Designing a minibinder against uracil-DNA glycosylase

The starting design is a 63-residue minibinder with three helices. Its target is uracil-DNA glycosylase from Gammaproteobacteria, a repair enzyme that removes uracil from DNA. All structures and changes in binding described here come from computation, not experiment.

Target sequence: MELKDFITDPSWQSRLEHYWPSAEAQRLAAFLAQEIAQKQTILPAQADWFRALNLTPYEQVKVVIVGQDPYPTPGHAHGLSFSVDASVSPLPKSLKNIFQELNDDIGQCPINGDLSGWASQGVLLLNRVLTLRANQSNSHQGQGWETLTEQIIDQLNDHHHKLVFILWGKPAQQLQRLIEPRHLCLCSAHPSPLSAYRGFWGSKPFSQANDWLASQGLTAINWA

Starting binder: KIDLSNFSKKEKEQLKYLLQAVKEGDRDEAVSKLVIKFLDKMERDNGGTLDGAYDELFERFNS

The two are predicted to dock like this:
Amino acid sequence: MELKDFITDPSWQSRLEHYWPSAEAQRLAAFLAQEIAQKQTILPAQADWFRALNLTPYEQVKVVIVGQDPYPTPGHAHGLSFSVDASVSPLPKSLKNIFQELNDDIGQCPINGDLSGWASQGVLLLNRVLTLRANQSNSHQGQGWETLTEQIIDQLNDHHHKLVFILWGKPAQQLQRLIEPRHLCLCSAHPSPLSAYRGFWGSKPFSQANDWLASQGLTAINWA
Amino acid sequence: KIDLSNFSKKEKEQLKYLLQAVKEGDRDEAVSKLVIKFLDKMERDNGGTLDGAYDELFERFNS
């Protein structure tokens, strides 16, 4: 299969052109082709695998929010980290906590779990691993998605703006080794129900991201 | 799976009540201190950070 054909945004096509001939890219494509041949239910739908890139062109990125892998519950994941379709109720537990901290931080939050409004404003909602088997968290971990998403981060290092990287939890924070010092890393505990007690509550990443953008004369994110 | 073999029966019962309080959004100081205490013990018993792995406890104690 040709994974690159699912990236429709020209800016990301150009930025990732060098990656696709690699052996790592071919191993990932072969793994996914085998999963399909075995009739595995892969989430999200294939059209959504690169939705974060397709909704947030490279030059428009201001903030990167890193997730681990898609929601495993069928009907939830739609290609943006932490985001769910607008019809999903109740919200996933981590997203509920994200909205509570957002409301505590800036006094507003979205009316539903669809975060595509953030993506359209330059928030790259990027999972490290872009697929999984339905109902099986982490089932595609270590199969090569991480090499691609590290290339995406490496390309973002060259961005003409000083970006914000929001890194929740220790696994996401390991990415700091790849991020140039001129970019801002906002690190705190993961928003999941138990982890949040270790410093997600009160971390105020949304106002801090906007302060950083304002310091560069950039339009703030409307997080609501 | 998080290893809870070093938790007593009483501690597992406390953990069950604590998980319910967390589900209800209880951030009272006493609840928060107890959550952190239990997370610290779990991480000691399991050899490091469990960030992103804790959600299984809600399924495990939901019956």

The binder's helices gather around the target's Pro193, Leu194 and Tyr197. Beside this largely nonpolar patch, the binder's Asp40 and Glu43 pair with the target's Arg198, while its loop residue Arg27 reaches the target's Asp104 and Trp201. Each trial mutates the parent, meaning the best binder so far.

Trial 1. L39Q and D40Y alter helix 2. Leu39 rests against the target's Leu194 and Arg198, with a backbone hydrogen bond to the latter, and Asp40 forms a salt bridge with that same arginine. Is the pair predicted to make this a weaker binder? Result: Yes, much weaker, and the parent stays. The variant cannot be placed reliably on the target. Losing a nonpolar side chain or a negative charge could each explain this.

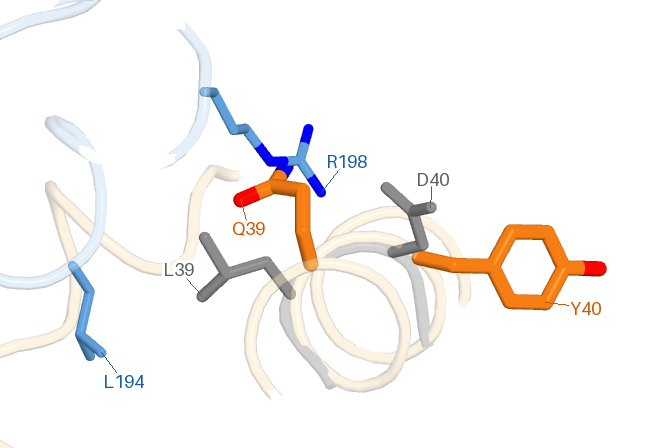
L39Q and D40Y overlaid on the parent's pose near the target's Leu194 and Arg198, with old side chains gray, new ones orange and target residues blue. Only one of the repeated predictions is pictured each time, with dashes for its possible hydrogen bonds; the text counts only contacts that most of the models share.

Trial 2. D40K alone reverses the charge of that helix 2 partner of the target's Arg198. How should the variant rank against the parent in predicted binding? Result: Far below it, so the mutation is dropped. No dependable pose emerges. The likely cause is that lysine replaces an attraction to the arginine with repulsion between positive charges.

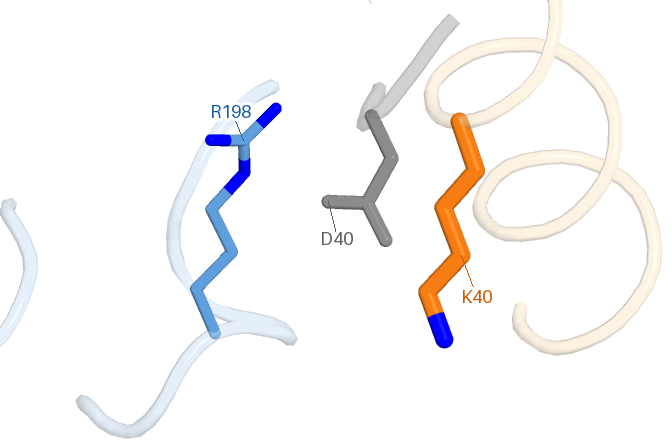
D40K beside the target's Arg198.

Trial 3. K9E reverses a charge in helix 1, where Lys9 has no lasting contact with the target. How would it change the modelled interaction? Result: It likely wouldn't change it, and the parent is retained. Glu9 finds no steady partner either, so the position probably lies too far from the interface for its charge to matter much.

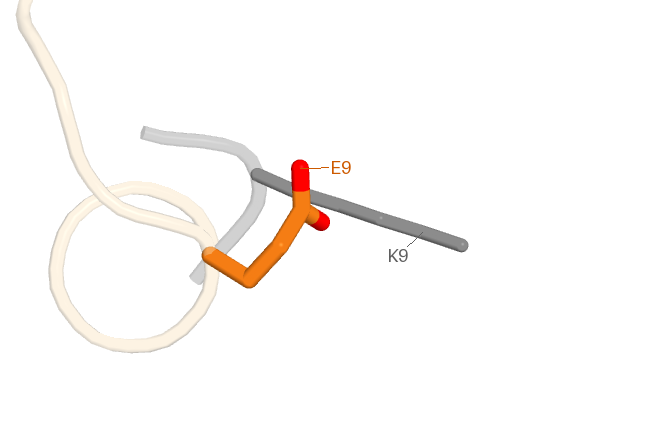
K9E, with no target residue near enough to draw.

Trial 4. R27G removes the loop side chain that pairs with the target's Asp104 and lies against its Trp201. Is this expected to make a weaker binder? Result: Yes, far weaker, and it is discarded. The variant's placement is uncertain. Glycine offers neither arginine's charge nor its long packing surface, and it may also loosen the loop.

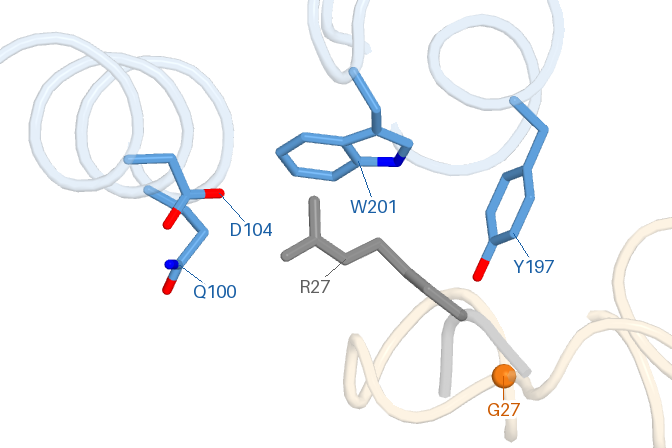
R27G overlaid on the parent's pose, with the target's Gln100, Asp104, Tyr197 and Trp201.

Trial 5. R27H replaces the same arginine, while F58V shrinks a helix 3 residue touching the target's Pro193 and Leu194. Where should this variant rank in predicted binding? Result: Below the parent, which stays. There is no trustworthy pose to inspect. Histidine, shorter and mostly neutral, is probably a poor partner for the target's Asp104, but losing the Phe58 ring may contribute too.

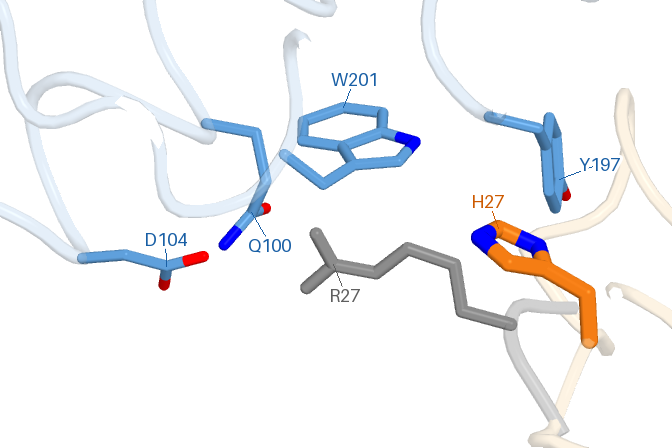
R27H overlaid on the parent's pose, with the target's Gln100, Asp104, Tyr197 and Trp201.

Trial 6. S32V puts a branched, nonpolar side chain in helix 2, where Ser32 touches the target's Tyr197. How would it change the computed interaction? Result: Binding would likely stay about the same, and the mutation is not kept. Val32 still meets the tyrosine, and the target's Lys93 gains packing from the binder's Phe58 and a salt bridge with its Glu59. These additions bring no clear benefit, though the serine hydroxyl appears dispensable.

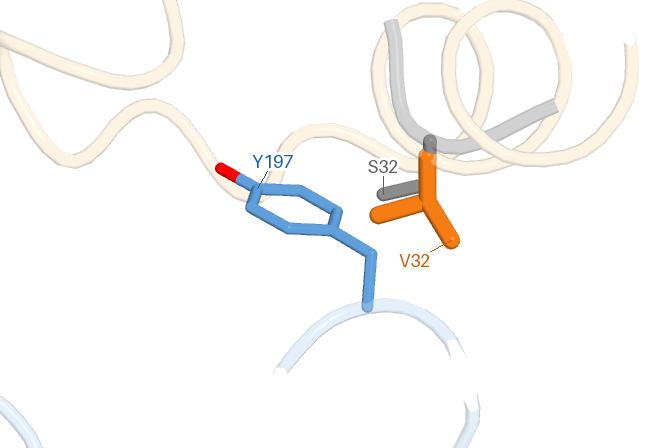
S32V beside the target's Tyr197.

Trial 7. L19V shortens a helix 1 side chain that leans on the target's Leu194. Does it make a weaker binder in the prediction? Result: No, a much stronger one, which becomes the parent. Val19 has no steady target contact, and the binder shifts. Its Lys23 gains a backbone hydrogen bond to the target's Lys96, and its Glu24 gains a salt bridge with that lysine and a backbone hydrogen bond to the target's Gln100. The binder's Phe58 leaves the target's Pro193 and Leu194, and the binder's Leu39 loses its backbone bond to the target's Arg198. The smaller side chain plausibly lets helix 1 settle within reach of new polar partners.

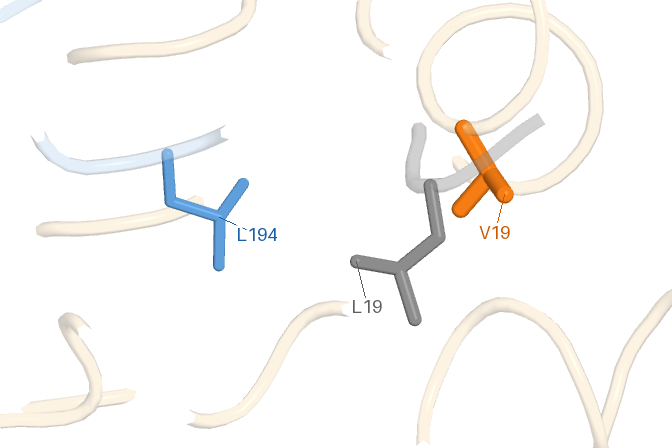
L19V with the target's Leu194.

Trial 8. E24W replaces the helix 1 glutamate now engaging the target's Lys96 and Gln100, and A53V enlarges a loop residue that grazes the target's Leu194. How should the variant rank in predicted binding? Result: Below the parent, so neither mutation is kept. Val53 now sits against the leucine, but Trp24 only brushes the glutamate's former partners. The lost polar contacts probably outweigh the added packing, although neither mutation is tested alone.

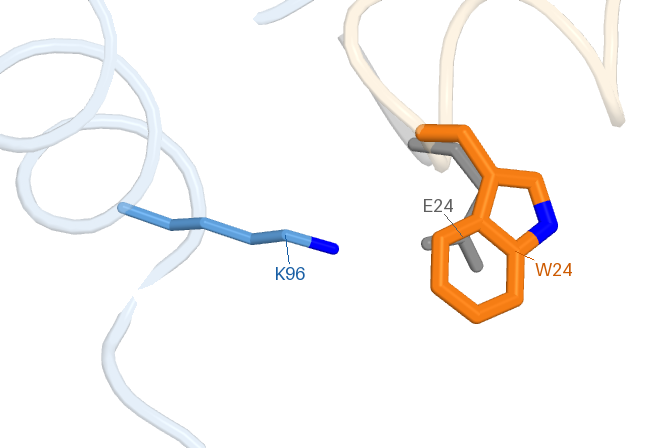
E24W beside the target's Lys96.

Trial 9. V22I enlarges a helix 1 residue touching the target's Pro193, Leu194 and Tyr197. Y54F removes the hydroxyl from a helix 3 ring that, in this parent, lies against the target's Lys93, Pro193 and Leu194. How would they change the modelled interaction? Result: They would strengthen it, and both are carried forward. Ile22 and Phe54 keep the same partners, while the binder's Leu39 stops touching the target's Arg198. A snugger, more nonpolar fit is plausible, but the contacts neither explain the gain nor show which mutation supplies it.

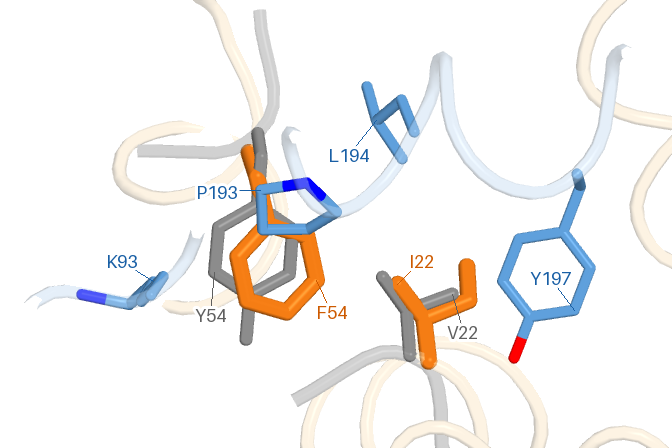
V22I and Y54F with the target's Lys93, Pro193, Leu194 and Tyr197.

Trial 10. In helix 2, S32R replaces the small residue beside the target's Tyr197, and D40S removes an acid paired with the target's Arg198. Are they predicted to make a weaker binder? Result: Yes, much weaker, and the parent stands. No reliable pose is found. Both mutations make the helix more positive near the target's arginine, which may disfavor docking.

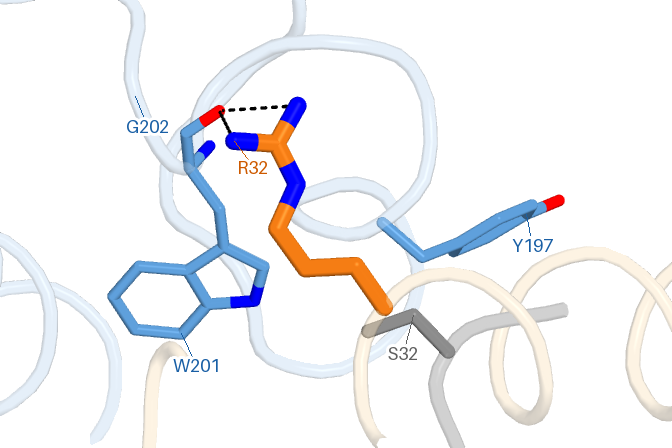
S32R with the target's Tyr197, Trp201 and Gly202.

Trial 11. S32R now comes with V35A, changing helix 2 residues that both touch the target's Tyr197. Where should this variant rank in predicted binding? Result: Far below the parent, and it is set aside. Arg32 and Ala35 still touch the tyrosine, joined by the binder's Arg27 and Val31, and the binder's Leu39 meets the target's Ser195. However, hydrogen bonds vanish from the binder's Lys23 to the target's Lys96, and from the binder's Glu24 and Arg27 to the target's Gln100. Repacking around the tyrosine may pull this polar edge out of alignment.

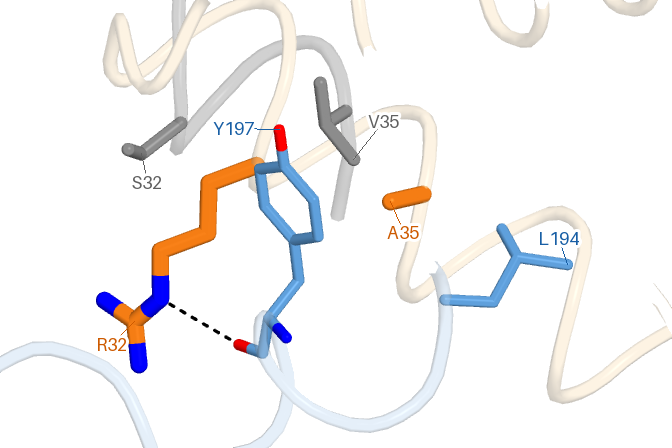
V35A and S32R with the target's Leu194 and Tyr197.

Trial 12. D51E and G52Y alter the loop before helix 3, where Asp51 only skims the target's Ser192 and Ser195 and Gly52 has no steady target contact. How would they change the computed interaction? Result: They would weaken it greatly, and both are dropped. The variant has no dependable pose, so contacts offer no explanation. Glycine permits backbone shapes that tyrosine disfavors, which may matter here, though the longer acid could also interfere.

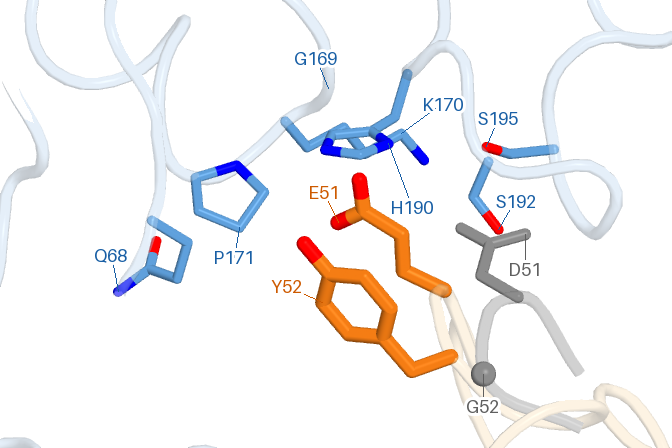
D51E and G52Y with target residues including Lys170, His190, Ser192 and Ser195.

Trial 13. V35A alone trims the helix 2 valine lying against the target's Tyr197. Is it expected to make a weaker binder? Result: Yes, far weaker, so the valine stays. Ala35 still touches the tyrosine, now joined by the binder's Val31, and the binder's Leu39 reaches the target's Ser195 and Arg198. The same hydrogen bonds to the target's Lys96 and Gln100 disappear as in trial 11, so V35A suffices for that loss without S32R. Valine's bulk probably holds the binder at an angle that lets those bonds form.

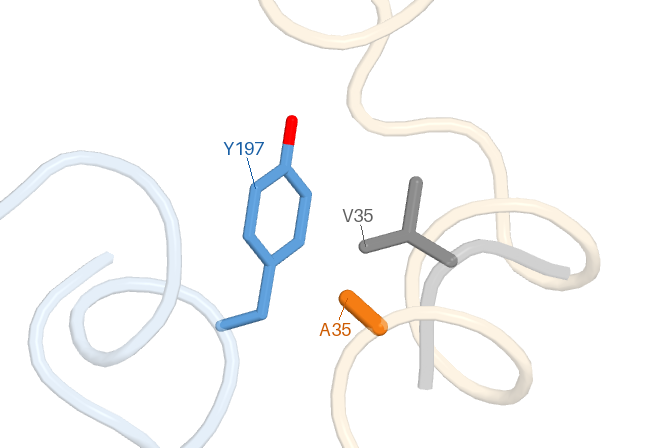
V35A beside the target's Tyr197.

Trial 14. V35A, at that contact with the target's Tyr197, is combined with G52Y, at the loop glycine with no steady target partner. How should the variant rank in predicted binding? Result: Far below the parent, which is retained. Tyr52 nestles against the target's Gln68 and His190 and hydrogen bonds to the histidine. The binder's Ala35, Arg27 and Val31 touch the target's Tyr197, and the binder's Leu39 meets the target's Ser195, but the backbone bonds to the target's Lys96 and Gln100 are lost again. The new loop contacts apparently cannot make up for the smaller residue at position 35.

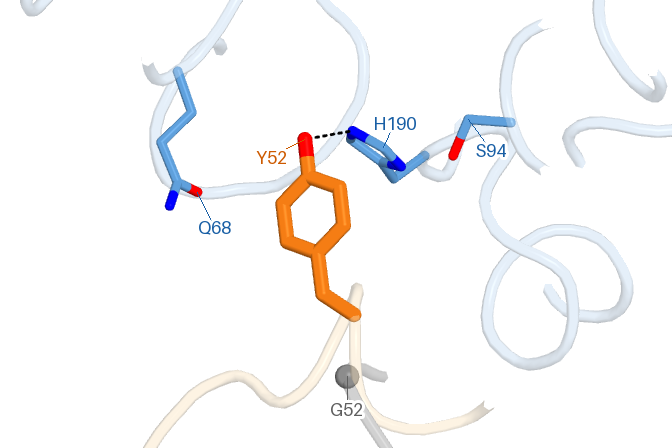
G52Y with the target's Gln68, Ser94 and His190.

Trial 15. L39S puts a small polar residue in helix 2, where Leu39 rests on the target's Leu194. How would it change the modelled interaction? Result: It would weaken it sharply, and the leucine stays. The variant cannot be positioned with confidence. Serine probably leaves the target's leucine poorly covered, a reading also consistent with the polar glutamine in trial 1.

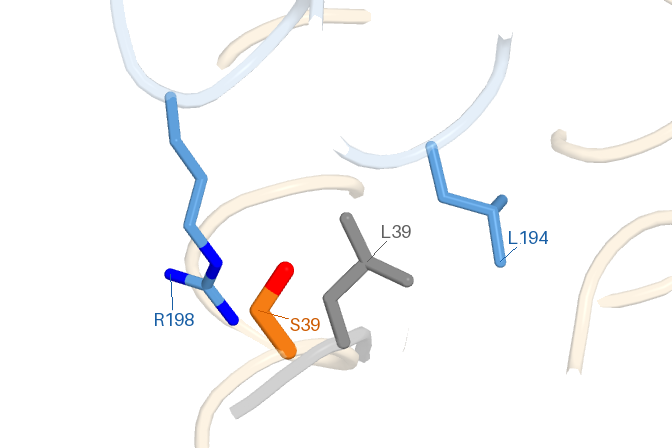
L39S overlaid on the parent's pose near the target's Leu194 and Arg198.

Trial 16. D40S removes a helix 2 charge paired with the target's Arg198, while G52Y replaces the loop glycine that lacks a steady target contact. Are they predicted to make a weaker binder? Result: Yes, much weaker, and neither is kept. Ser40 hydrogen bonds to the arginine, and Tyr52 finds no lasting partner. The binder's Leu39 also touches that arginine, and its Asp51 gains a backbone hydrogen bond to the target's Ser192, but the binder's Glu24 and Arg27 lose their bonds to the target's Gln100. A neutral hydroxyl is probably a poor substitute for the acid, though G52Y may share responsibility.

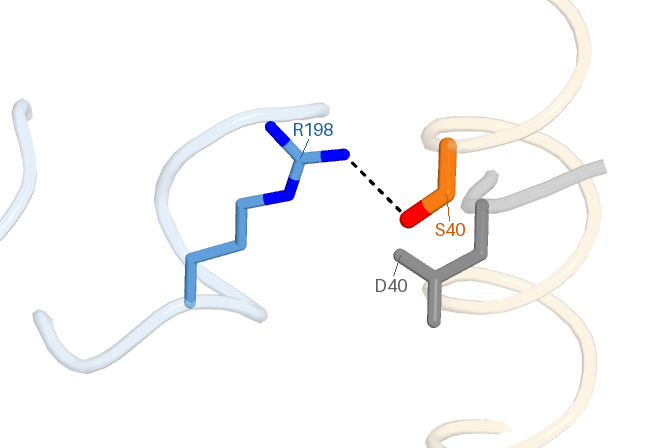
D40S beside the target's Arg198.

The best design overall comes from trial 9. It carries L19V, V22I and Y54F, has a confidently modelled interface, and is predicted to bind far better than the starting design.

Final binder: KIDLSNFSKKEKEQLKYLVQAIKEGDRDEAVSKLVIKFLDKMERDNGGTLDGAFDELFERFNS

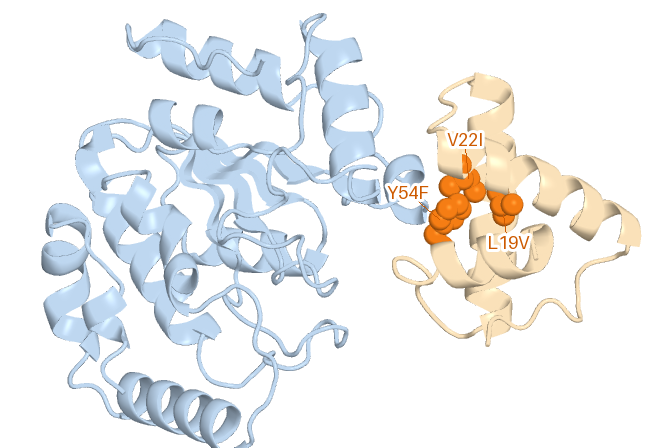
The whole final complex, with the target pale blue, the binder pale orange and side chains that differ from the start as orange spheres.

The predictions favor a binder that covers the target's Pro193, Leu194 and Tyr197 with well-fitted nonpolar side chains, here Ile22, Val35, Ile36, Leu39 and Phe54. Size matters in both directions: binder position 35 does much better with valine than alanine, while position 19 does much better with valine than leucine, apparently by changing how the binder sits. Position 32 accepts serine or valine.

Around that patch, the predictions favor complementary charges. The binder's Asp40 and Glu43 face the target's Arg198, and the binder's Glu24 and Asp55 pair with the target's Lys96 and Lys93, respectively. The binder's long, positive Arg27 spans the target's Gln100, Asp104 and Trp201. The roles of the binder's Ile36, Glu43 and Asp55 rest on modelled contacts alone.

The predictions argue against reversing the charge at binder position 40, stripping the side chain from 27, shrinking 35, or making 39 small and polar. Tryptophan at 24, arginine at 32 and tyrosine at 52 appear only in variants predicted to be weaker, though always alongside another mutation. In the final design, extra contacts elsewhere never make up for losing hydrogen bonds to the target's Lys96 or Gln100.